Binder mutations against Excinuclease ABC subunit A

The target was Excinuclease ABC subunit A from Hyphomicrobiales, possibly a single domain of it.

Target sequence: MKSTKIILSAIFAFGFTAAAQADAVPKRTKDFTANYQTLVKDQQASPQVADCIASGYDYVKKSKKYDRLGFTKADIAAAATSDKSAKFSAKDAKKVSAIISVPGEARIKSVGYKWDSITLRCGITRGKLQAIEIVRK

Starting binder: MDILKYIENNLAKSDPKAQKAVKELLEEALEAVKKGKKYQALGNIFFISNTIAPYPEEYKPVAEYLRKLRKEL

Computed backbone of the complex, before any changes:
């Protein structure tokens, strides 16, 4: 129980908060800035679309189902933004002021490395990404 | 330039594990391009870019090759 383990009671609350963010926006990894800049410069993503996809690359690192995302230049150009205030999804009713949807593919962690056709969805409020999910098509 | 040969000949010294991963991932990406599977190639390319990021001077020709490839896909 020592201070190092401290662990315990305090923990569960904090740990659950982190676990409750399974579909929430992840903490940015060291790769976020480089991925964002690559998306803007090499693939012509708008800042909001680049933020969404770069966050998606970090999000997929914590996913239980997928381990890789892929978006073509055409997918990025096809990204759609809905600017209406709405709840993010049926599972996450958080109200957001915009939703970005980017078509792409995601690789399943299983043996054989199958790729699903997916949409990456990002919820934005006041210029901040507040929600994220990968939806299988 | 034969980028796979460059990787094999020039990068084994600094981090052989990263070098092997980069070569294998790039072979996979190039095969995906041949099969028209652009999503899969791009997924590997971003993974390679993140893998080589700690070694910017050593992997500079690889990074430049990947940038050109991303612009095509």
């Amino acid at each position: 129980m020592k201070s190092t383990k401290i662990i315990l009671s305090a923990i569960f609350a904090f740990g659950f908060t982190a676990a409750a963010q399974a579909d929430a926006v992840p903490k940015r990894t060291k790769d976020f800035t480089a991925n964002y800049q690559t998306l803007v410069k090499d693939q012509q993503a708008s800042p909001q679309v680049a933020d969404c996809i770069a966050s998606g690359y970090d999000y997929v690192k914590k996913s239980k189902k997928y381990d890789r995302l892929g978006f073509t230049k055409a997918d990025i150009a096809a990204a759609a933004t809905s600017d209406k205030s709405a709840k993010f999804s049926a599972k996450d009713a958080k109200k957001v002021s915009a939703i970005i949807s980017v078509p792409g593919e995601a690789r399943i962690k299983s043996v054989g490395y199958k790729w699903d056709s997916i949409t990456l969805r990002c919820g934005i409020t006041r210029g901040k990404l507040q929600a994220i999910e990968i939806v299988r098509k | 330039m034969d980028i796979l040969k460059y990787i094999e000949n020039n990068l084994a010294k600094s981090d052989p594990k990263a070098q092997k991963a980069v070569k294998e991932l790039l072979e996979e990406a190039l095969e995906a391009v041949k099969k028209g599977k652009k999503y899969q190639a791009l997924g590997n390319i971003f993974f390679i870019s993140n893998t080589i990021a700690p070694y910017p001077e050593e992997y500079k020709p690889v990074a430049e090759y990947l940038r050109k490839l991303r612009k095509e896909l």

All structures and binding effects described here were computed, and none was measured.

The first candidate carried K71G and L73P, and its predicted binding was far weaker than that of the starting binder, which stayed the parent. Binder K71 had rested against target D42 and made a backbone hydrogen bond to target K73, while binder L73 only grazed the surface. No reliable complex emerged. Glycine and proline both tend to destabilize helices, so either may have loosened the end of helix 4.

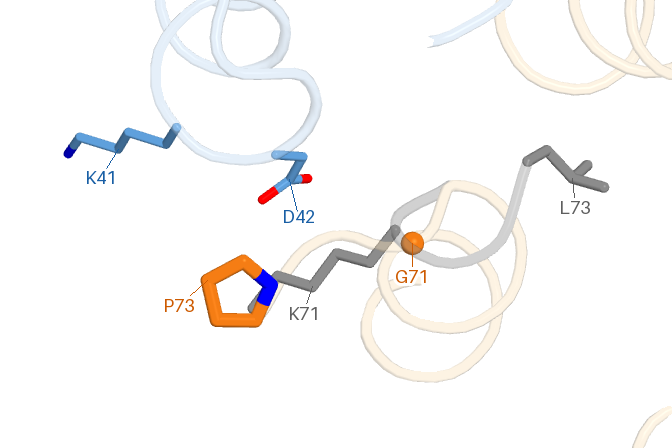
K71G and L73P laid onto the parent's pose near target K41 and D42, with old side chains gray, new ones orange and target residues blue. Dashes in these pictures mark polar contacts in a single prediction; only those that persist from model to model count as bonds in the text.

Q40K with G43W was expected to hurt badly. On binder helix 3, Q40 had leaned on target W115, and G43 had sat close to target R68, L69, G70 and W115. The candidate could not be placed with confidence. A tryptophan may not have fitted where glycine let the helix approach closely, although the lysine could also have contributed.

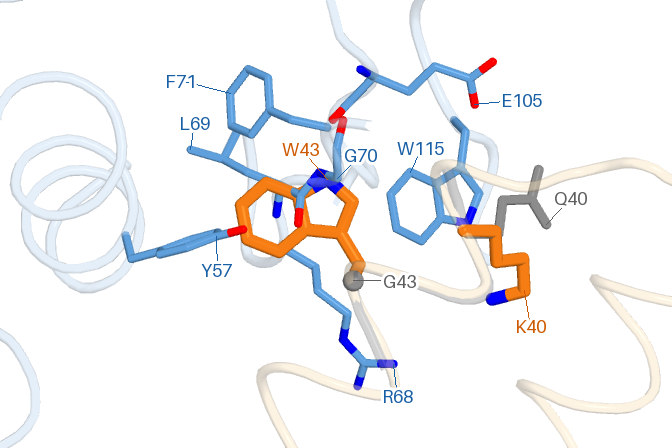
Q40K and G43W laid onto the parent's pose, with target R68, L69, G70, E105 and W115.

Pairing L42R with L73I made predicted binding much weaker and left the binding mode uncertain. Binder L42, on helix 3, had packed against target T72. A long, charged arginine might have suited that contact poorly, but its effect could not be separated from the change at the binder's terminus.

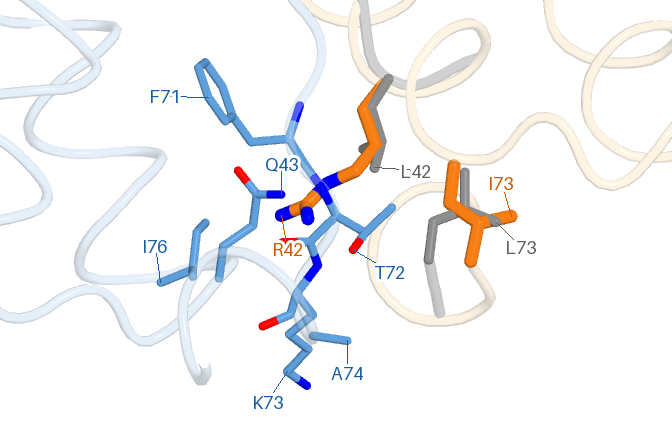
L42R and L73I laid onto the parent's pose near target F71, T72 and K73.

F47W and L73R together also gave far weaker predicted binding. Both binder residues had made only glancing contact, F47 with target R68 and L73 with target T72 and K73. Without a dependable structure, the cause stayed open: the larger ring may have crowded the interface, or the arginine may have been repelled by target K73.

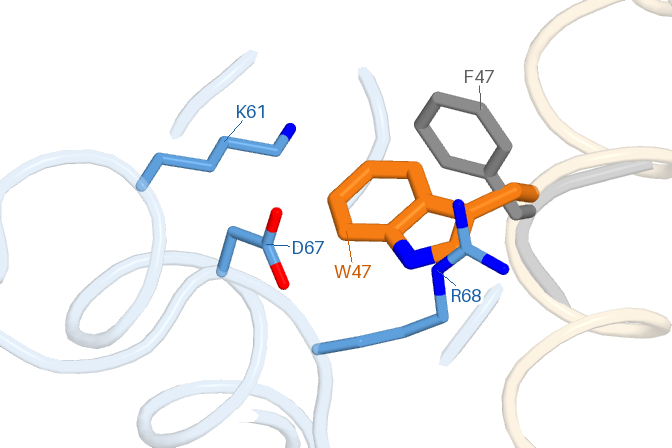
F47W laid onto the parent's pose beside target K61, D67 and R68.

Y39G was expected to help greatly, and this candidate became the parent. Binder Y39, on helix 3, had covered target G70, T72, D75, G104 and E105 and hydrogen-bonded to D75. Glycine merely brushed that region, while binder E28 gained a salt bridge to target R107. Despite its contacts, the tyrosine may have propped the binder away from a better fit.

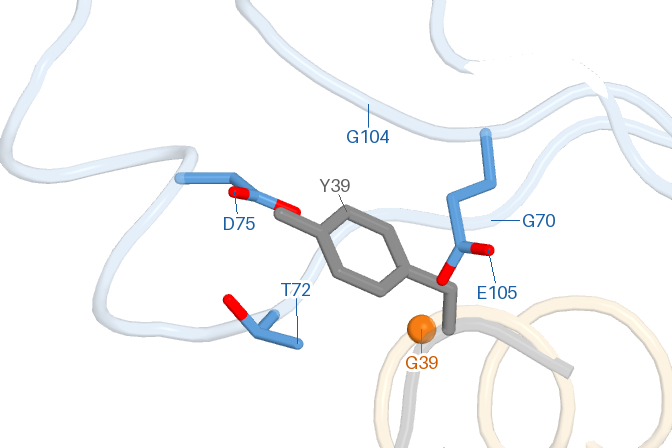
Y39G with target G70, T72, D75, G104 and E105.

With G43V and K71N, predicted binding fell far below the new parent's, and no trustworthy pose remained. Valine added a branched side chain where binder G43 had approached the target strand from R68 to G70, which again suggested crowding. Replacing binder K71, which had contacted target D42 and K73, may have cost something too.

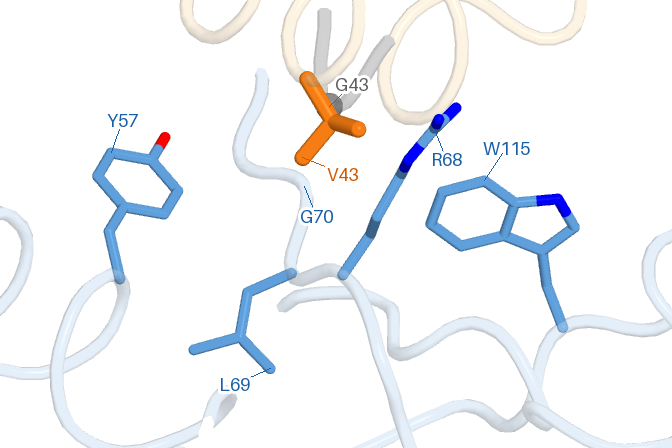
G43V with target Y57, R68, L69, G70 and W115.

F46L plus F47Y left predicted binding about the same, so the parent stood. Binder F46 had nestled among target helix residues N35, T38, L39, Q43 and Y57, whereas leucine reached only N35 and Y57. Binder Y47 lay against target R68 as the phenylalanine had. A smaller hydrophobic residue at position 46 seemed adequate, at least in this pairing.

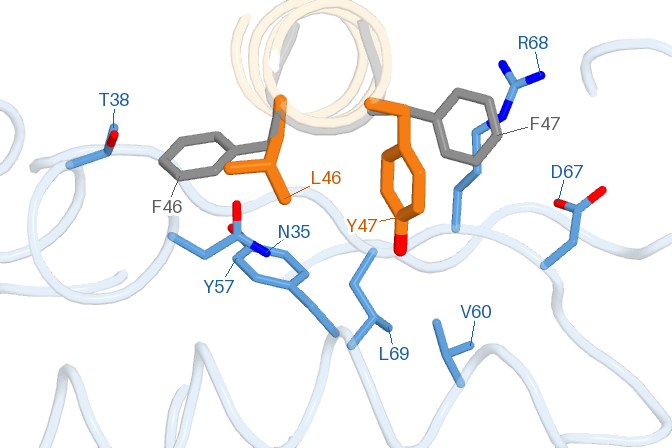
F46L and F47Y with target N35, T38, Y57 and R68.

The combination of E28Y and N50K was expected to make little difference and was not kept. On binder helix 2, Y28 traded the glutamate's salt bridges with target R68 and R107 for packing against Y113 and a hydrogen bond to W115. Binder K50 added a salt bridge to target D31 but came near the like charge of target K61. Binder L73 also gained a backbone hydrogen bond to target K73. The gains and losses may have cancelled.

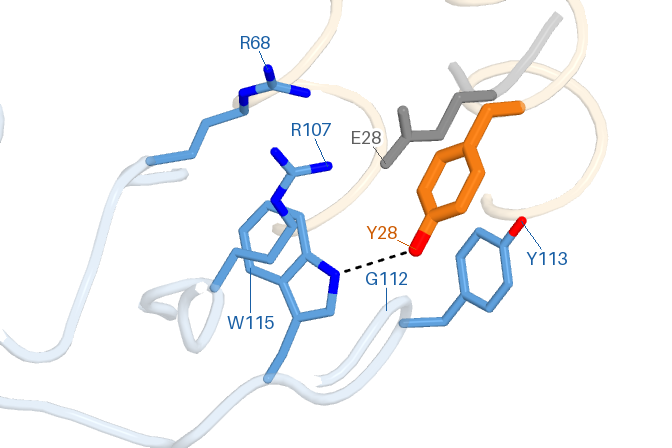
E28Y with target R68, R107, Y113 and W115.

N44S alone left predicted binding essentially unchanged, and the parent was retained. Serine on binder helix 3 hydrogen-bonded to target R68 just as asparagine had, and the backbone bond between binder L73 and target K73 appeared again. Either small polar side chain seemed able to serve the arginine.

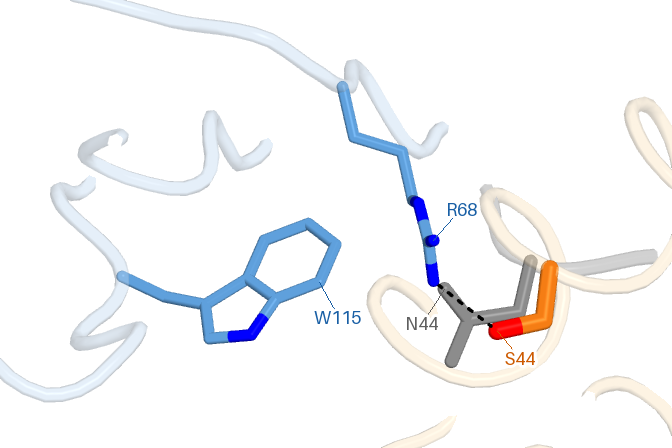
N44S with target R68 and W115.

N44D with N50F gave weaker predicted binding. Binder D44 turned the hydrogen bond with target R68 into a salt bridge, and binder F50 touched target N35 as well as D31, but binder F46 lost contact with target Q43. A nonpolar ring may have suited that polar patch poorly, or stripping water from the aspartate may have cost more than its salt bridge returned.

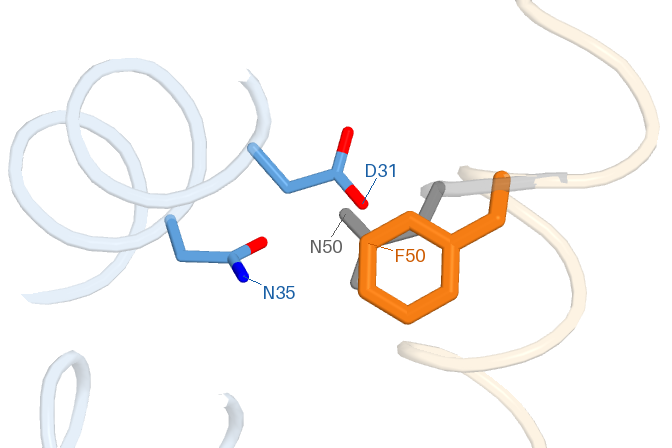
N50F with target D31 and N35.

A18V with R67K was expected to help, and both mutations passed into the parent. Binder position 18, on helix 2, had no lasting target contact before or after. On helix 4, K67 gave up the arginine's packing and salt bridge with target D42. Binder R70 gained contact with target Q43, while binder L42 lost its packing against target T72. These contacts did not explain the improvement, and neither mutation could be credited alone.

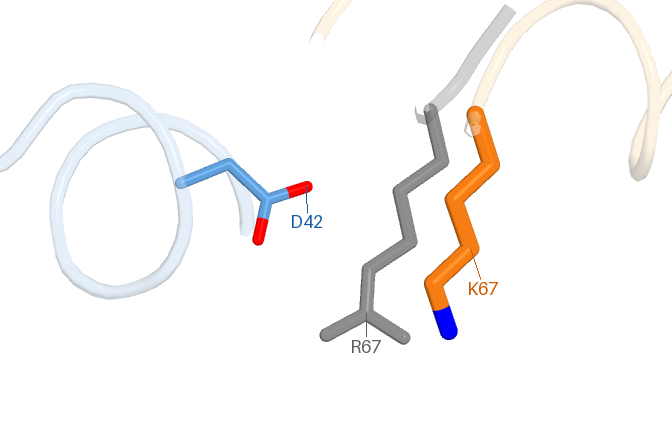
R67K with target D42.

L25F and R70M produced no clear shift in predicted binding and were set aside. Binder F25, on helix 2, packed against target R68, which leucine had scarcely reached. Binder M70 kept contact with target T38 but lost Q43 and the salt bridge to D42. The new packing may have offset those losses, or neither change mattered much.

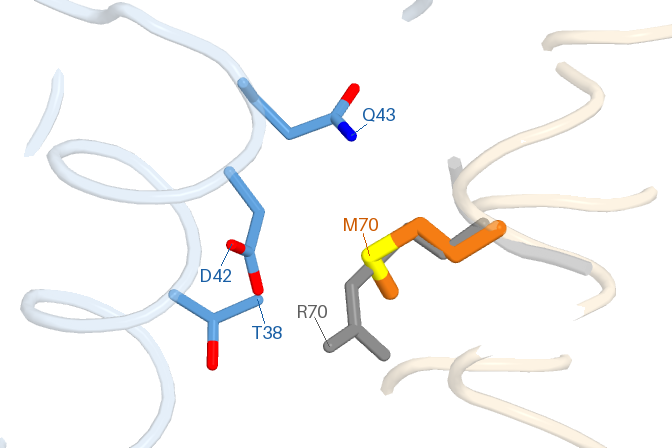
R70M with target T38, D42 and Q43.

Q40M together with N50Y was expected to hurt. Binder M40 stayed against target W115 but lost the glutamine's packing and hydrogen bond with target E105. Binder Y50 gained a hydrogen bond to target N35, and binder L42, K67 and K71 picked up packing contacts. However, binder E28 lost its salt bridges to target R68 and R107, and binder R70 left target Q43. The binder may have shifted, giving up polar pairings that the extra packing could not replace.

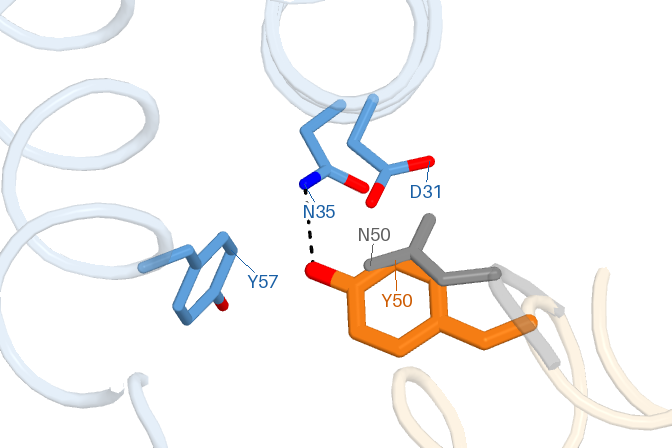
N50Y with target D31, N35 and Y57.

On its own, F47Y was predicted to be neutral and was not adopted. Both rings lay against target R68. An aromatic face can pair well with arginine's flat, charged group, and the added hydroxyl apparently offered nothing further.

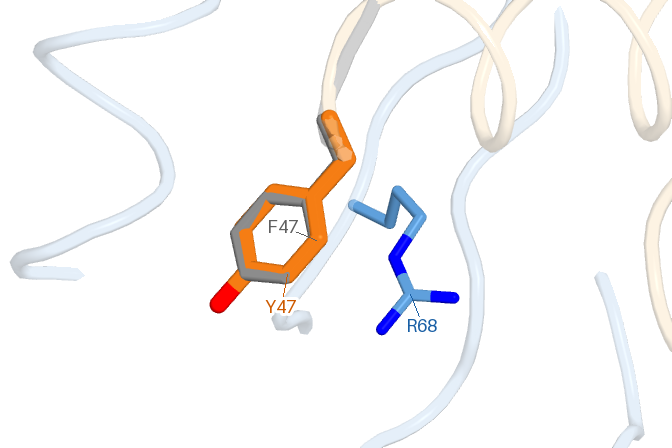
F47Y with target R68.

For Q40M with G43D, predicted binding was far weaker, and no convincing complex formed. Binder M40 could not replace the glutamine's hydrogen bond to target E105, but it had allowed a defined pose when paired with N50Y. Suspicion therefore fell on binder D43, which brought bulk and charge to the close approach at target R68, L69 and G70.

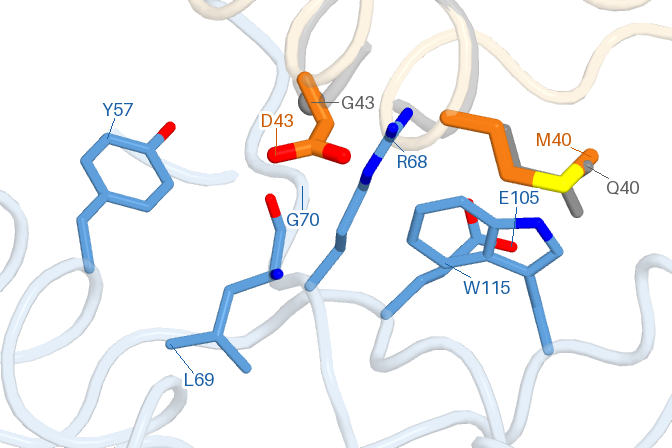
G43D and Q40M with target R68, L69, G70, E105 and W115.

Combining F47Y with L73E kept predicted binding level with the parent's, and neither mutation was carried forward. Binder Y47 again rested on target R68. At the binder's terminus, leucine had skimmed target K73, and glutamate made no persistent contact despite its opposite charge. The chain end may have been too mobile to hold a salt bridge.

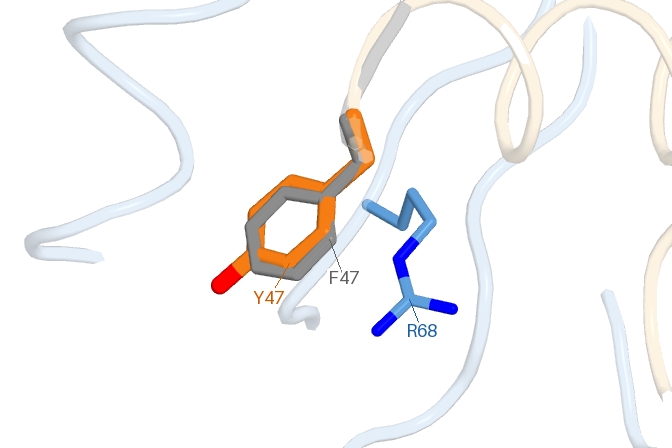
F47Y beside target R68.

E28L and G43M were expected to hurt severely. Leucine could not form the salt bridges that binder E28 had made with target R68 and R107, and the candidate found no reliable placement. Losing those bridges had been tolerated in the E28Y candidate, so crowding at binder position 43 seemed the likelier cause, even with a flexible methionine.

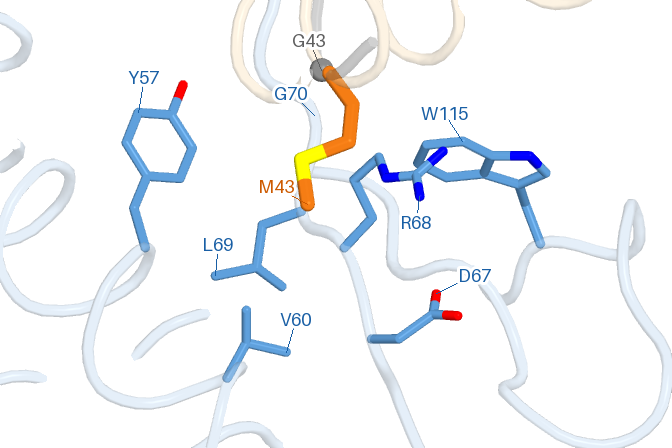
G43M laid onto the parent's pose, with target Y57, R68, L69, G70 and W115.

With A12S and L25S, predicted binding was stronger, and the candidate replaced the parent. Binder position 12, in a loop, had no sustained target contact with either side chain. Binder S25 hydrogen-bonded to target R68, which leucine had only grazed, and binder N50 gained a hydrogen bond to target N35. A small hydroxyl may have suited the arginine better than leucine or phenylalanine had, although a contribution from A12S could not be excluded.

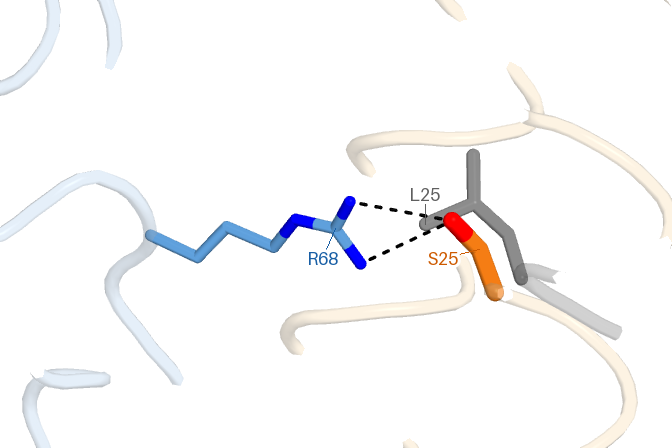
L25S with target R68.

K5E plus F47Y was expected neither to help nor to hurt, so the parent was unchanged. The charge reversal on binder helix 1 involved no regular contact with the target, before or after. Binder Y47 once more matched the phenylalanine's packing against target R68, suggesting that the two rings were interchangeable there.

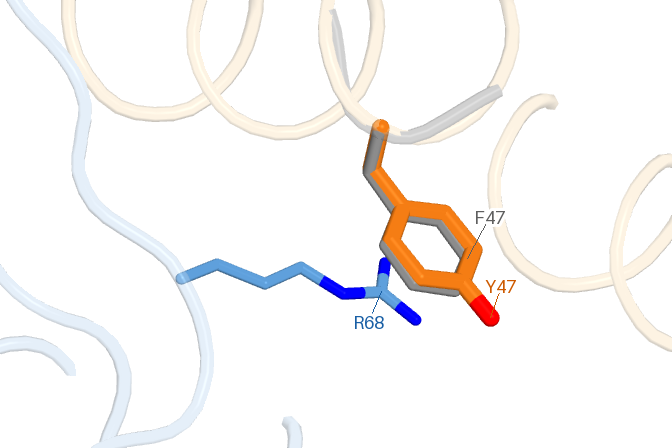
F47Y next to target R68.

The best design carried A12S, A18V, L25S, Y39G and R67K. Its predicted binding was far stronger than the starting binder's, and its interface was modelled with confidence.

Final binder: MDILKYIENNLSKSDPKVQKAVKESLEEALEAVKKGKKGQALGNIFFISNTIAPYPEEYKPVAEYLKKLRKEL

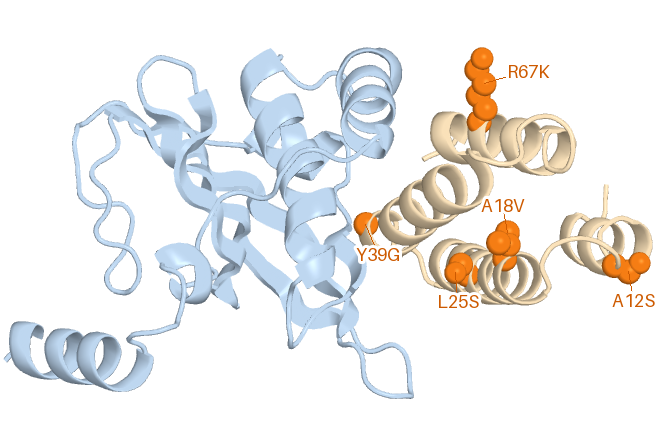
The whole final complex, with the target pale blue, the binder pale orange and the side chains that differ from the start as orange spheres.

The predictions favored a binder whose helix 3 could lie close to the target strand from R68 to G70, with glycine at binder positions 39 and 43. Removing the tyrosine at 39 was the only gain traceable to a single mutation. Every candidate with a larger residue at 43 had far weaker predicted binding, although each also carried a second mutation. Nearby, the models favored a hydrophobic residue at binder position 46, against target N35 and Y57, and phenylalanine or tyrosine at 47, against target R68. Binder Q40 hydrogen-bonded to target E105 and leaned on W115, and binder L42 met target T72.

Around this core, the predictions favored small, neutral hydrogen-bonding side chains: serine at binder position 25 and asparagine or serine at 44 for target R68, and asparagine at 50 for target D31 and N35. Binder E28 and R70 formed salt bridges with target R107 and D42 respectively, though each was replaced in a paired candidate without a clear predicted loss. The main thing to avoid was bulk at binder positions 39 and 43. Lysine or methionine at 40, arginine at 42, aspartate at 44, tryptophan at 47, an aromatic ring at 50 and replacement of K71 were also disfavored, on evidence that came only from paired mutations.